Substitutions in a minibinder against a Poribacteria RNA 2',3'-cyclic phosphodiesterase

The target was the RNA 2',3'-cyclic phosphodiesterase from Poribacteria bacterium.

Target sequence: MATAKGESIRCFVAIEIPKAIQALFKPVQTHLQSLGKSREPDHRDDVISPIRKASWTKPGNFHLTLKFLGDVHSEAVGAVSEAVQNIAATQAPFSIQFGGIGAFPTLARPRVIWIGVKHGAAIVSHLAKAVNLELKPLGFPTDNRFHPHLTLGRLRSPVNLQPLKNVLRKYDTIDEATVSVNEITVMQSQLHPNGAIYTPLSVCRFSTRGRG

Starting binder sequence: GWDNYDDEKEDRLDKVMLIGQDVLKRYLREKGIDLKVPEDGKESDELAEAILGRVVLRFMDRYYSGDIKVDSYEEIEEVLYELIPEVREEIARE

Predicted structure:
């Protein structure tokens, strides 16, 4: 990744997800898409069409964002990476378990369908707070609220998912969706007609003597 | 219509929703209204879900259309709080 002086790079800080774990989310997406199909033409367009036609996260793009940075001047990326490395150096490896389907802003009026963090959410939230504080001197706004989630898909039209709430509870636990987290990554995000392309800029590894 | 959300819009939606949860709880408490606001893993009242969803999405629509030009937590909180009675009135008329 090479940029001219004065250019901006869209960046975020994230926990990357191993491919084996990402593969567990595809059946979840497939099941959700099947709920959007009707075996009878019952004219329930809000259930049939929007779920099936959502923009589903592609294999390889699943991640857990800790902080979205927006446009970062290319000359500042080094300072951002150093700040994130300083945080990583004080963090010990930990585990998270994904589970729990929800939506932003609500199941009744969703724009984003996601899977939450069932185990380890407090550690992830602490890490996100640390990232916020470390980047504040570099001019990045802080936000003390954080909701760890992994995006499954983004809706393209109105739908009400509340009637499916009990079906969605099947995913309150997702077997074997446990991730050993040993690093955080400063990522570049590039918007393309075929979807976002995410490129690691700096992989910041945790320390065995860090915070547990 | 609808624009497909990207990672930047999703991030903002998440932040606005979280602020909206806090603001709606405060509003309901101040008005003496007993409704459970949507939160992860907790039961919520359908009316509170409807209010929160409309308030947040109205903010998002107006933000990206340029009608609302605020970015700080406090400014967003104030806008969301003022939208609640408007949305409540609309729902009551339906």

All structures were computed rather than measured, so every effect on binding should be read as a prediction.

Variant 1. With D to A at position 11, L to I at position 18 and L to Y at position 57, the binder was predicted to grip the target far worse than the starting sequence did. In binder helix 1, A11 still lay against target F68, while I18 kept the leucine's contacts with target R145 and H147 but lost F146. In helix 2, Y57 gained a hydrogen bond to target R111 and gave up packing against P105. Binder Y5 also picked up target R154. The lost nonpolar contacts may have outweighed the gains, although no single substitution could be blamed. The starting design remained the parent sequence.

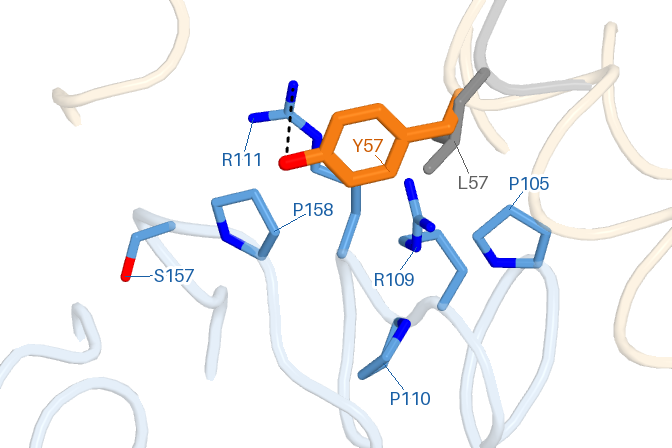
L to Y at binder position 57, with the old side chain in gray, the new one in orange and target residues, including P105, R109 and R111, in blue. Each close-up shows one of several predicted models, with close polar atoms joined by dashes; the text follows the consensus of the predictions, so the two can differ.

Variant 2. Under V to A at position 56, the predicted interaction with the target was strongly disfavoured. In the parent sequence, this helix 2 valine rested on target P105, whereas the variant could not be placed reliably on the target. Alanine was probably too short to cover the nonpolar proline ring, and the valine was retained.

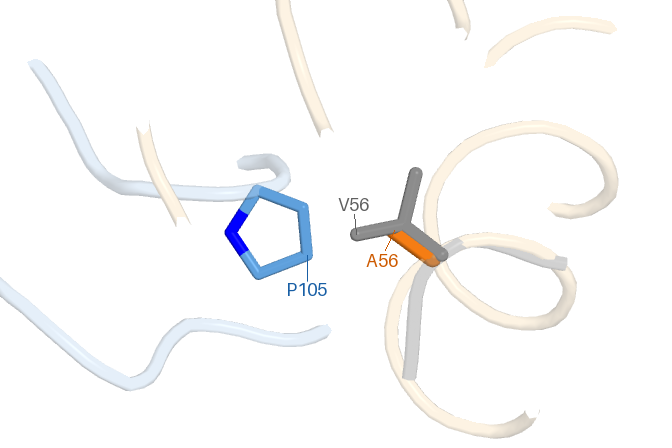
V to A at binder position 56 beside target P105, with the variant superimposed on the parent's pose.

Variant 3. Set against the parent sequence, the variant with D to I at position 6, E to L at position 8 and R to D at position 54 was predicted to bind far more weakly. Binder D6 had grazed target R10, R154 and L191, and binder E8 had formed a salt bridge with target R10 while lying against F68. Neither hydrophobic replacement found a lasting contact. Binder R54 had sat near the like charge of target R109, whereas D54 paired with target R156 in a different binding pose. Removing two acids from an arginine-rich region plausibly cost more than the new pair returned. None of the substitutions was kept.

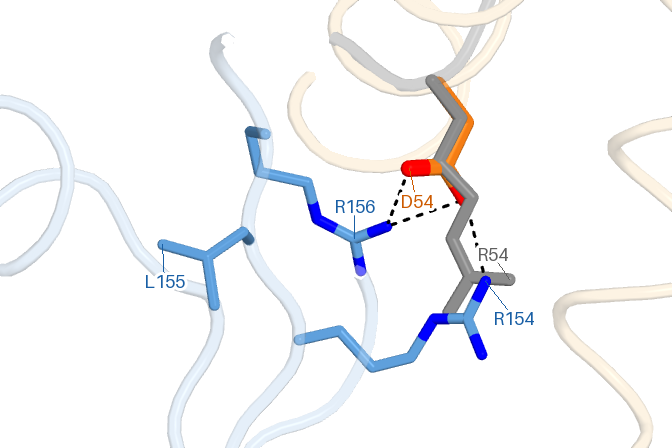
R to D at binder position 54 with target R154, L155 and R156, the parent binder superimposed on the new pose.

Variant 4. After L to A at position 18, modelled binding moved sharply downward relative to the parent sequence. The leucine had packed against target R145, F146 and H147, and with alanine no dependable binding pose emerged. This suggested that the target loop needed a sizeable nonpolar side chain against its rings and the aliphatic part of its arginine. Binder L18 stayed.

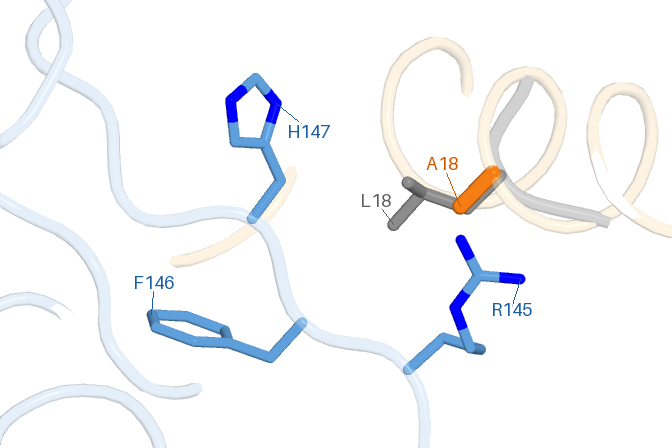
L to A at binder position 18 with target R145, F146 and H147, the variant placed in the parent's pose.

Variant 5. The substitutions were Y to T at position 5, E to F at position 49 and R to D at position 54, and the computed verdict was strongly destabilizing for binding. In the parent sequence, binder Y5 lay on target R111, binder E49 brushed target T106, L107, A108 and Q162, and binder R54 lay on target R109. The variant's placement was too uncertain to assign new contacts. An acid near R109 might have been expected to relieve repulsion, but both variants carrying D54 included other substitutions, so its own effect remained unknown. The parent sequence stood.

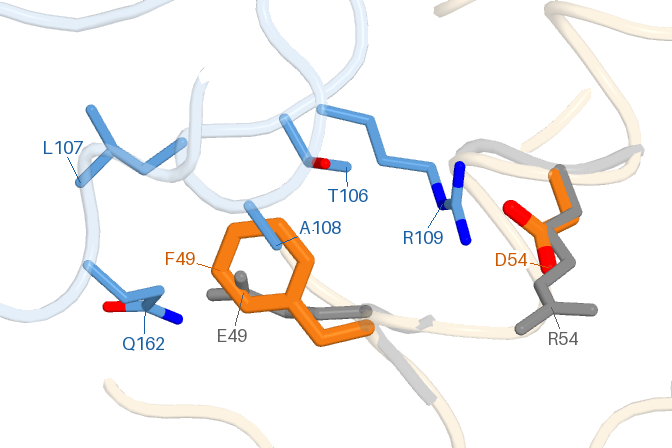
E to F at binder position 49 and R to D at position 54, overlaid on the parent's pose, with target T106, L107, A108, R109 and Q162.

Variant 6. With D to I introduced alone at position 6, the predicted affinity fell steeply. This loop aspartate had made only glancing contact with target R10, R154 and L191, yet the variant had no well-defined pose. Those contacts did not explain so large a loss, though longer-range attraction to the arginines or an effect on loop shape may have mattered. The substitution, which could also have accounted for much of the loss in variant 3, was dropped.

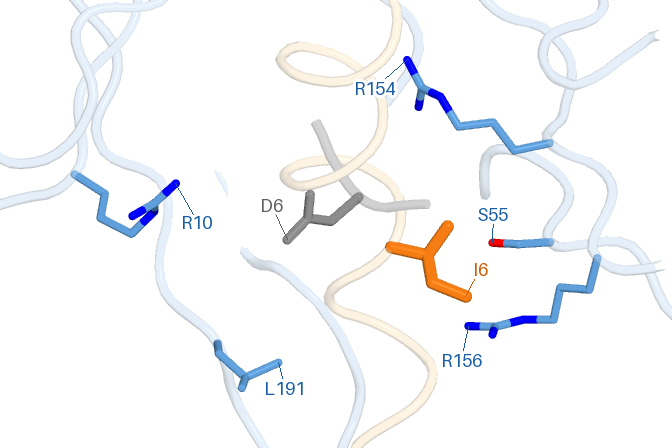
D to I at binder position 6, with target R10, R154, R156 and L191.

Variant 7. With G to K at position 53, the binder was predicted to hold the target much less well. The helix 2 glycine had just skimmed target P105, T106 and R109, and no trustworthy arrangement was found for the lysine variant. A long, positive side chain probably crowded this target loop and may also have repelled R109. Glycine was retained.

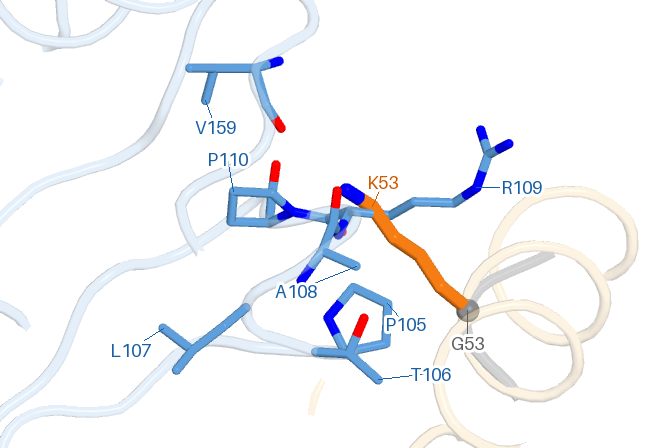
G to K at binder position 53, overlaid on the parent's pose, with target P105 through P110 and V159.

Variant 8. Under W to T at position 2, L to M at position 18 and L to E at position 57, the modelled interaction was disfavoured. Binder W2 had spread across target R111 and L155 through P158, while T2 only grazed target P193. Binder M18 kept target R145 and F146, but neither it nor binder D40 packed against H147. Binder E57 exchanged the leucine's packing on target P105, R109 and R111 for a salt bridge with R109, and binder Y73 gained a hydrogen bond to target D143. The new polar contacts apparently did not repay the lost packing, and the variant was set aside.

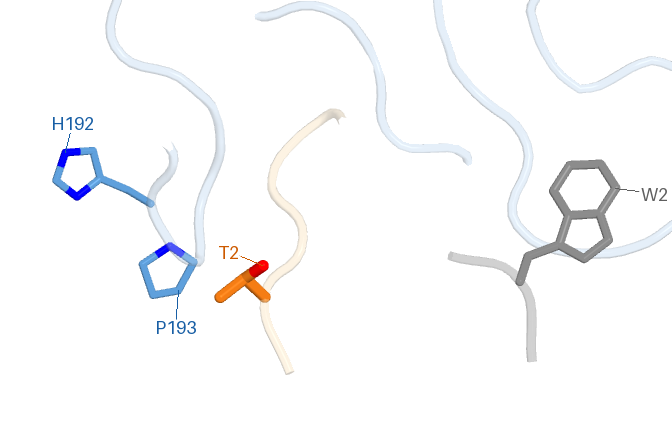
W to T at binder position 2 with target H192 and P193, the parent binder superimposed on the new pose.

Variant 9. Compared with the parent sequence, the variant with E to F at position 10 was predicted to bind far more weakly. The helix 1 glutamate had packed against target V112 and T151, hydrogen bonded to H149 and T151, and formed a salt bridge with R154. Phenylalanine could supply neither the charge nor the hydrogen bonds, which likely explained why the variant settled into no reliable pose. Binder E10 was kept.

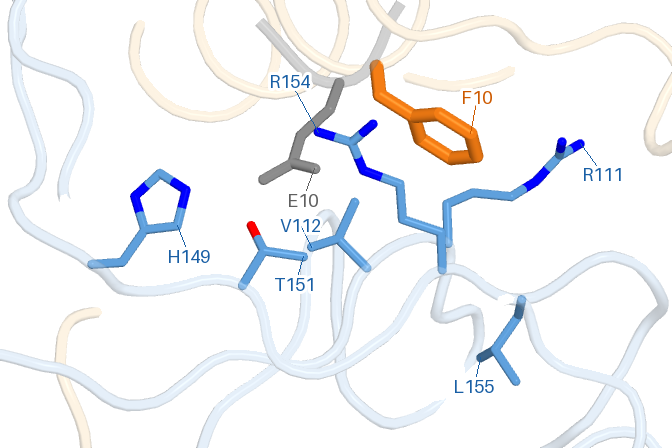
E to F at binder position 10, with target V112, H149, T151 and R154.

Variant 10. After Y to L at position 5, computed binding moved upward. The tyrosine had packed against target R111, and the leucine reached both R111 and R154. Nearby, binder W2 gained a backbone hydrogen bond to target R111 while letting go of R156, S157 and P158. The smaller, branched side chain may have fitted better against the aliphatic stems of the arginines and allowed the binder's N-terminal loop to resettle. This variant became the parent sequence.

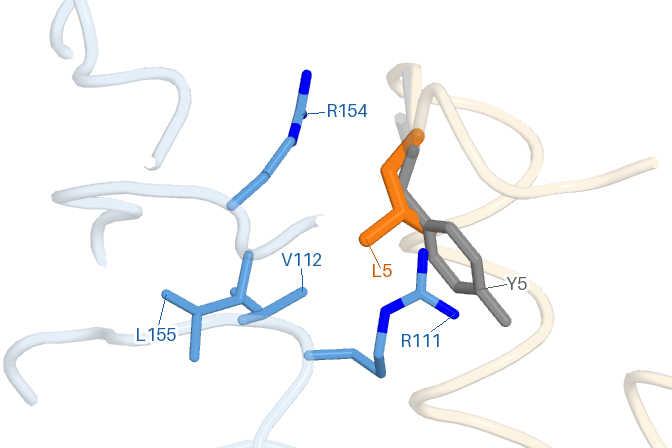
Y to L at binder position 5, with target R111, V112, R154 and L155.

Variant 11. The substitution was Y to D at position 73, and it was predicted to be stabilizing for binding. In helix 3, the tyrosine had scarcely reached target N144, whereas the aspartate formed a salt bridge with target R145. That arginine also gained a salt bridge from binder E77 and packing from binder I19. Elsewhere, binder D7 left target R154 and Y198 for a salt bridge with target R10. The improvement probably came from surrounding R145, already paired with binder D22, with further negative charge. D73 joined L5 in the parent sequence.

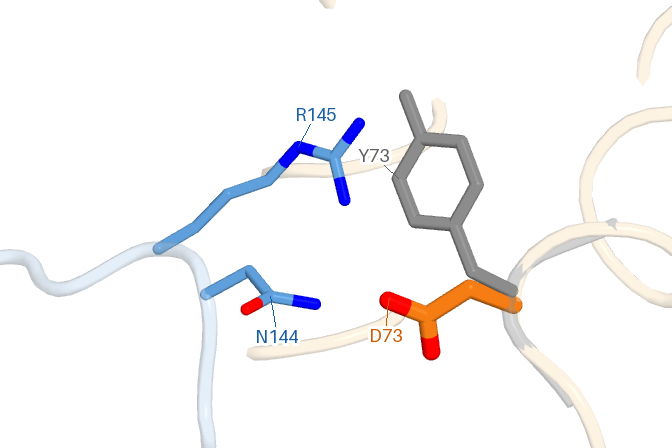
Y to D at binder position 73, with target N144 and R145.

Variant 12. With D to Y introduced at position 11, the predicted affinity held about steady. The aspartate had packed only against target F68, while the tyrosine covered T65, K67, F68 and D143 and hydrogen bonded to D143. Binder E49 also gained hydrogen bonds to the backbone of target L107 and A108. The contacts did not explain why this broader interface brought no benefit, and the parent sequence was left unchanged.

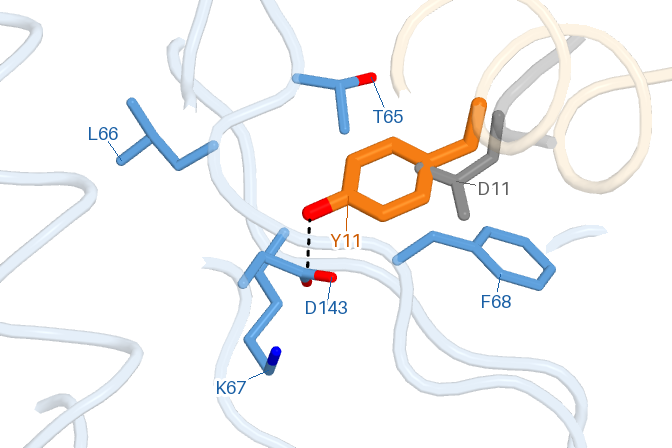
D to Y at binder position 11, with target T65, L66, K67, F68 and D143.

Variant 13. With L to V at position 13, D to M at position 22 and D to T at position 73, the binder's modelled grip on the target was far worse. Binder L13 had rested against target F104, and binder D22 and D73 had both formed salt bridges with target R145. The variant could not be positioned with any certainty. Stripping acids from around R145 was a likely cause, in line with variant 11, but the shorter side chain at position 13 could also have contributed. The variant was discarded.

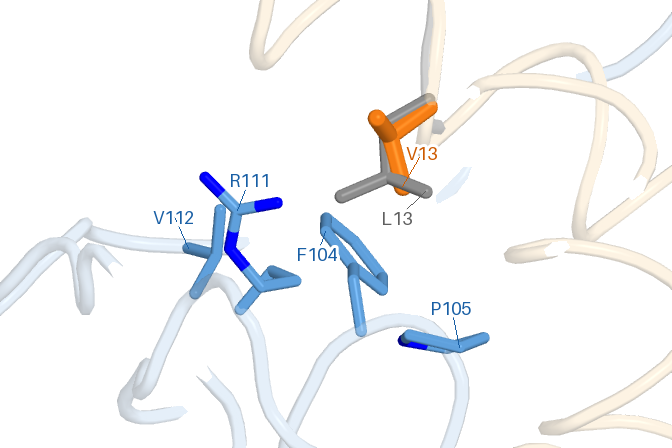
L to V at binder position 13, overlaid on the parent's pose, with target F104, P105, R111 and V112.

Variant 14. Under D to Y at position 11, D to V at position 14 and A to E at position 50, the predicted interaction was favoured. Binder Y11 repeated the contacts seen in variant 12. Binder V14 lay against target F104 as the aspartate had, but offered the ring a nonpolar surface. Binder E50 formed a salt bridge with target R109, where alanine had made no consistent contact. Binder D7 returned from target R10 to R154 and Y198, and binder D40 lost its hydrogen bond to target H147. Because Y11 alone had been neutral, the gain probably involved V14, E50 or their combination with it. All three were carried into the parent sequence.

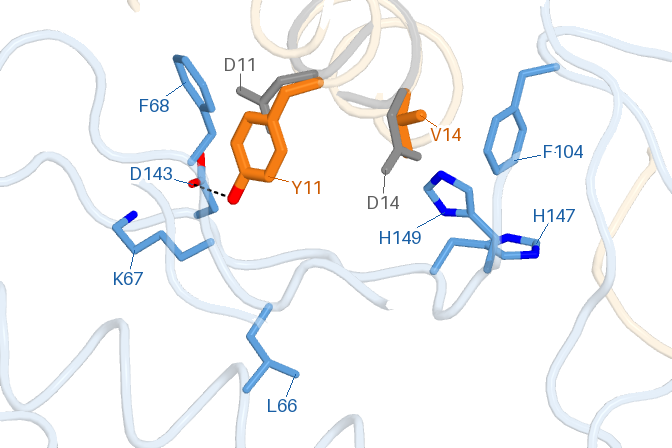
D to Y at binder position 11 and D to V at position 14, with target K67, F68, F104, D143 and H147.

Variant 15. The variant with L to I at position 5, S to A at position 44 and L to I at position 83 was predicted to bind about as tightly as the parent sequence. Binder I5 preserved the packing against target R111 and R154, and positions 44 and 83 had no persistent target contact before or after. Binder L57 gained packing on target R111, and binder D7 again switched from target R154 and Y198 to R10. These conservative substitutions seemed to be tolerated, but were not adopted.

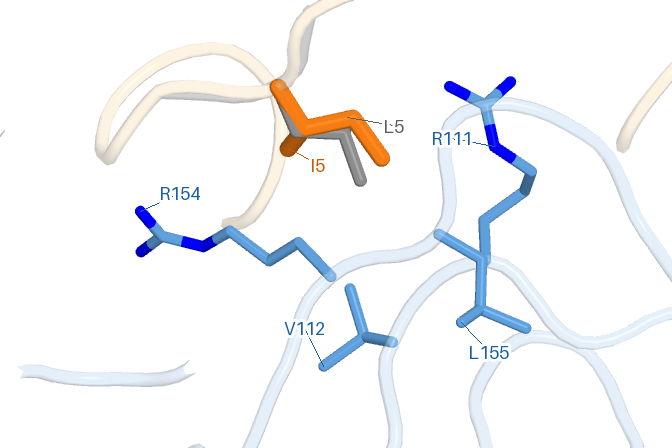
L to I at binder position 5, with target R111, V112, R154 and L155.

Variant 16. After N to D at position 4, modelled binding moved neither appreciably up nor down. The asparagine's hydrogen bond to target R156 became a salt bridge with the same residue. In a loop probably open to water, the charged pair may have been worth little more than the neutral one. Binder N4 was retained.

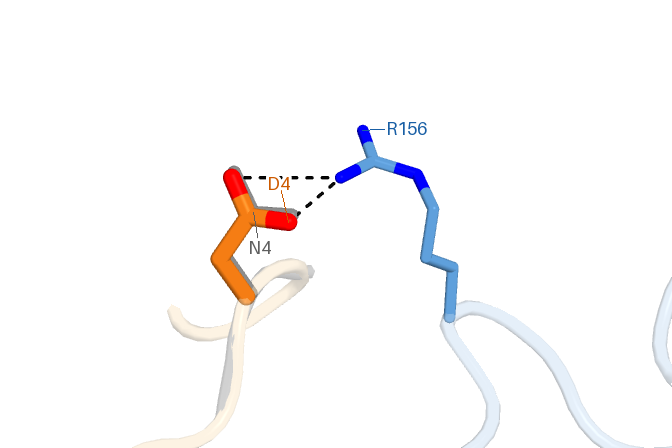
N to D at binder position 4, with target R156.

The best design overall was variant 14, which differed from the start by Y to L at position 5, D to Y at position 11, D to V at position 14, A to E at position 50 and Y to D at position 73. It was predicted to bind far better than the starting design, and its interface was modelled with confidence.

Final binder sequence: GWDNLDDEKEYRLVKVMLIGQDVLKRYLREKGIDLKVPEDGKESDELAEEILGRVVLRFMDRYYSGDIKVDSDEEIEEVLYELIPEVREEIARE

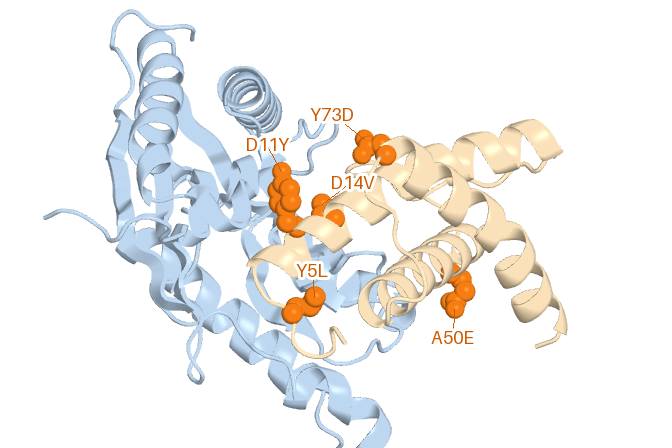
The whole final complex, with the target in pale blue, the binder in pale orange and the side chains that differ from the start as orange spheres.

Taken together, the predictions favoured a binder that met the target's arginines with acids. Binder E10, facing target H149, T151 and R154, did not tolerate phenylalanine, nor did the lightly engaged binder D6 tolerate isoleucine. Binder D22, D73 and E77 gathered around target R145, with D73 shown to help as a single substitution. Binder D7, E8 and E50 paired with target R154, R10 and R109, respectively, although their separate contributions were not established.

The predictions also favoured well-fitted nonpolar side chains: leucine or isoleucine at binder position 5 against target R111 and R154, leucine at position 18 against target R145 through H147, and valine at position 56 against target P105. Binder L13, V14, M17 and L57 completed the cover over target F104 and P105. Position 11 accepted aspartate or tyrosine, and position 4 asparagine or aspartate, so added contacts alone did not ensure better predicted binding. The changes to avoid, on these predictions, were trimming binder L18 or V56 to alanine, putting a long positive side chain in place of binder G53, and exchanging the acids near target R10, R145 and R154 for hydrophobic residues.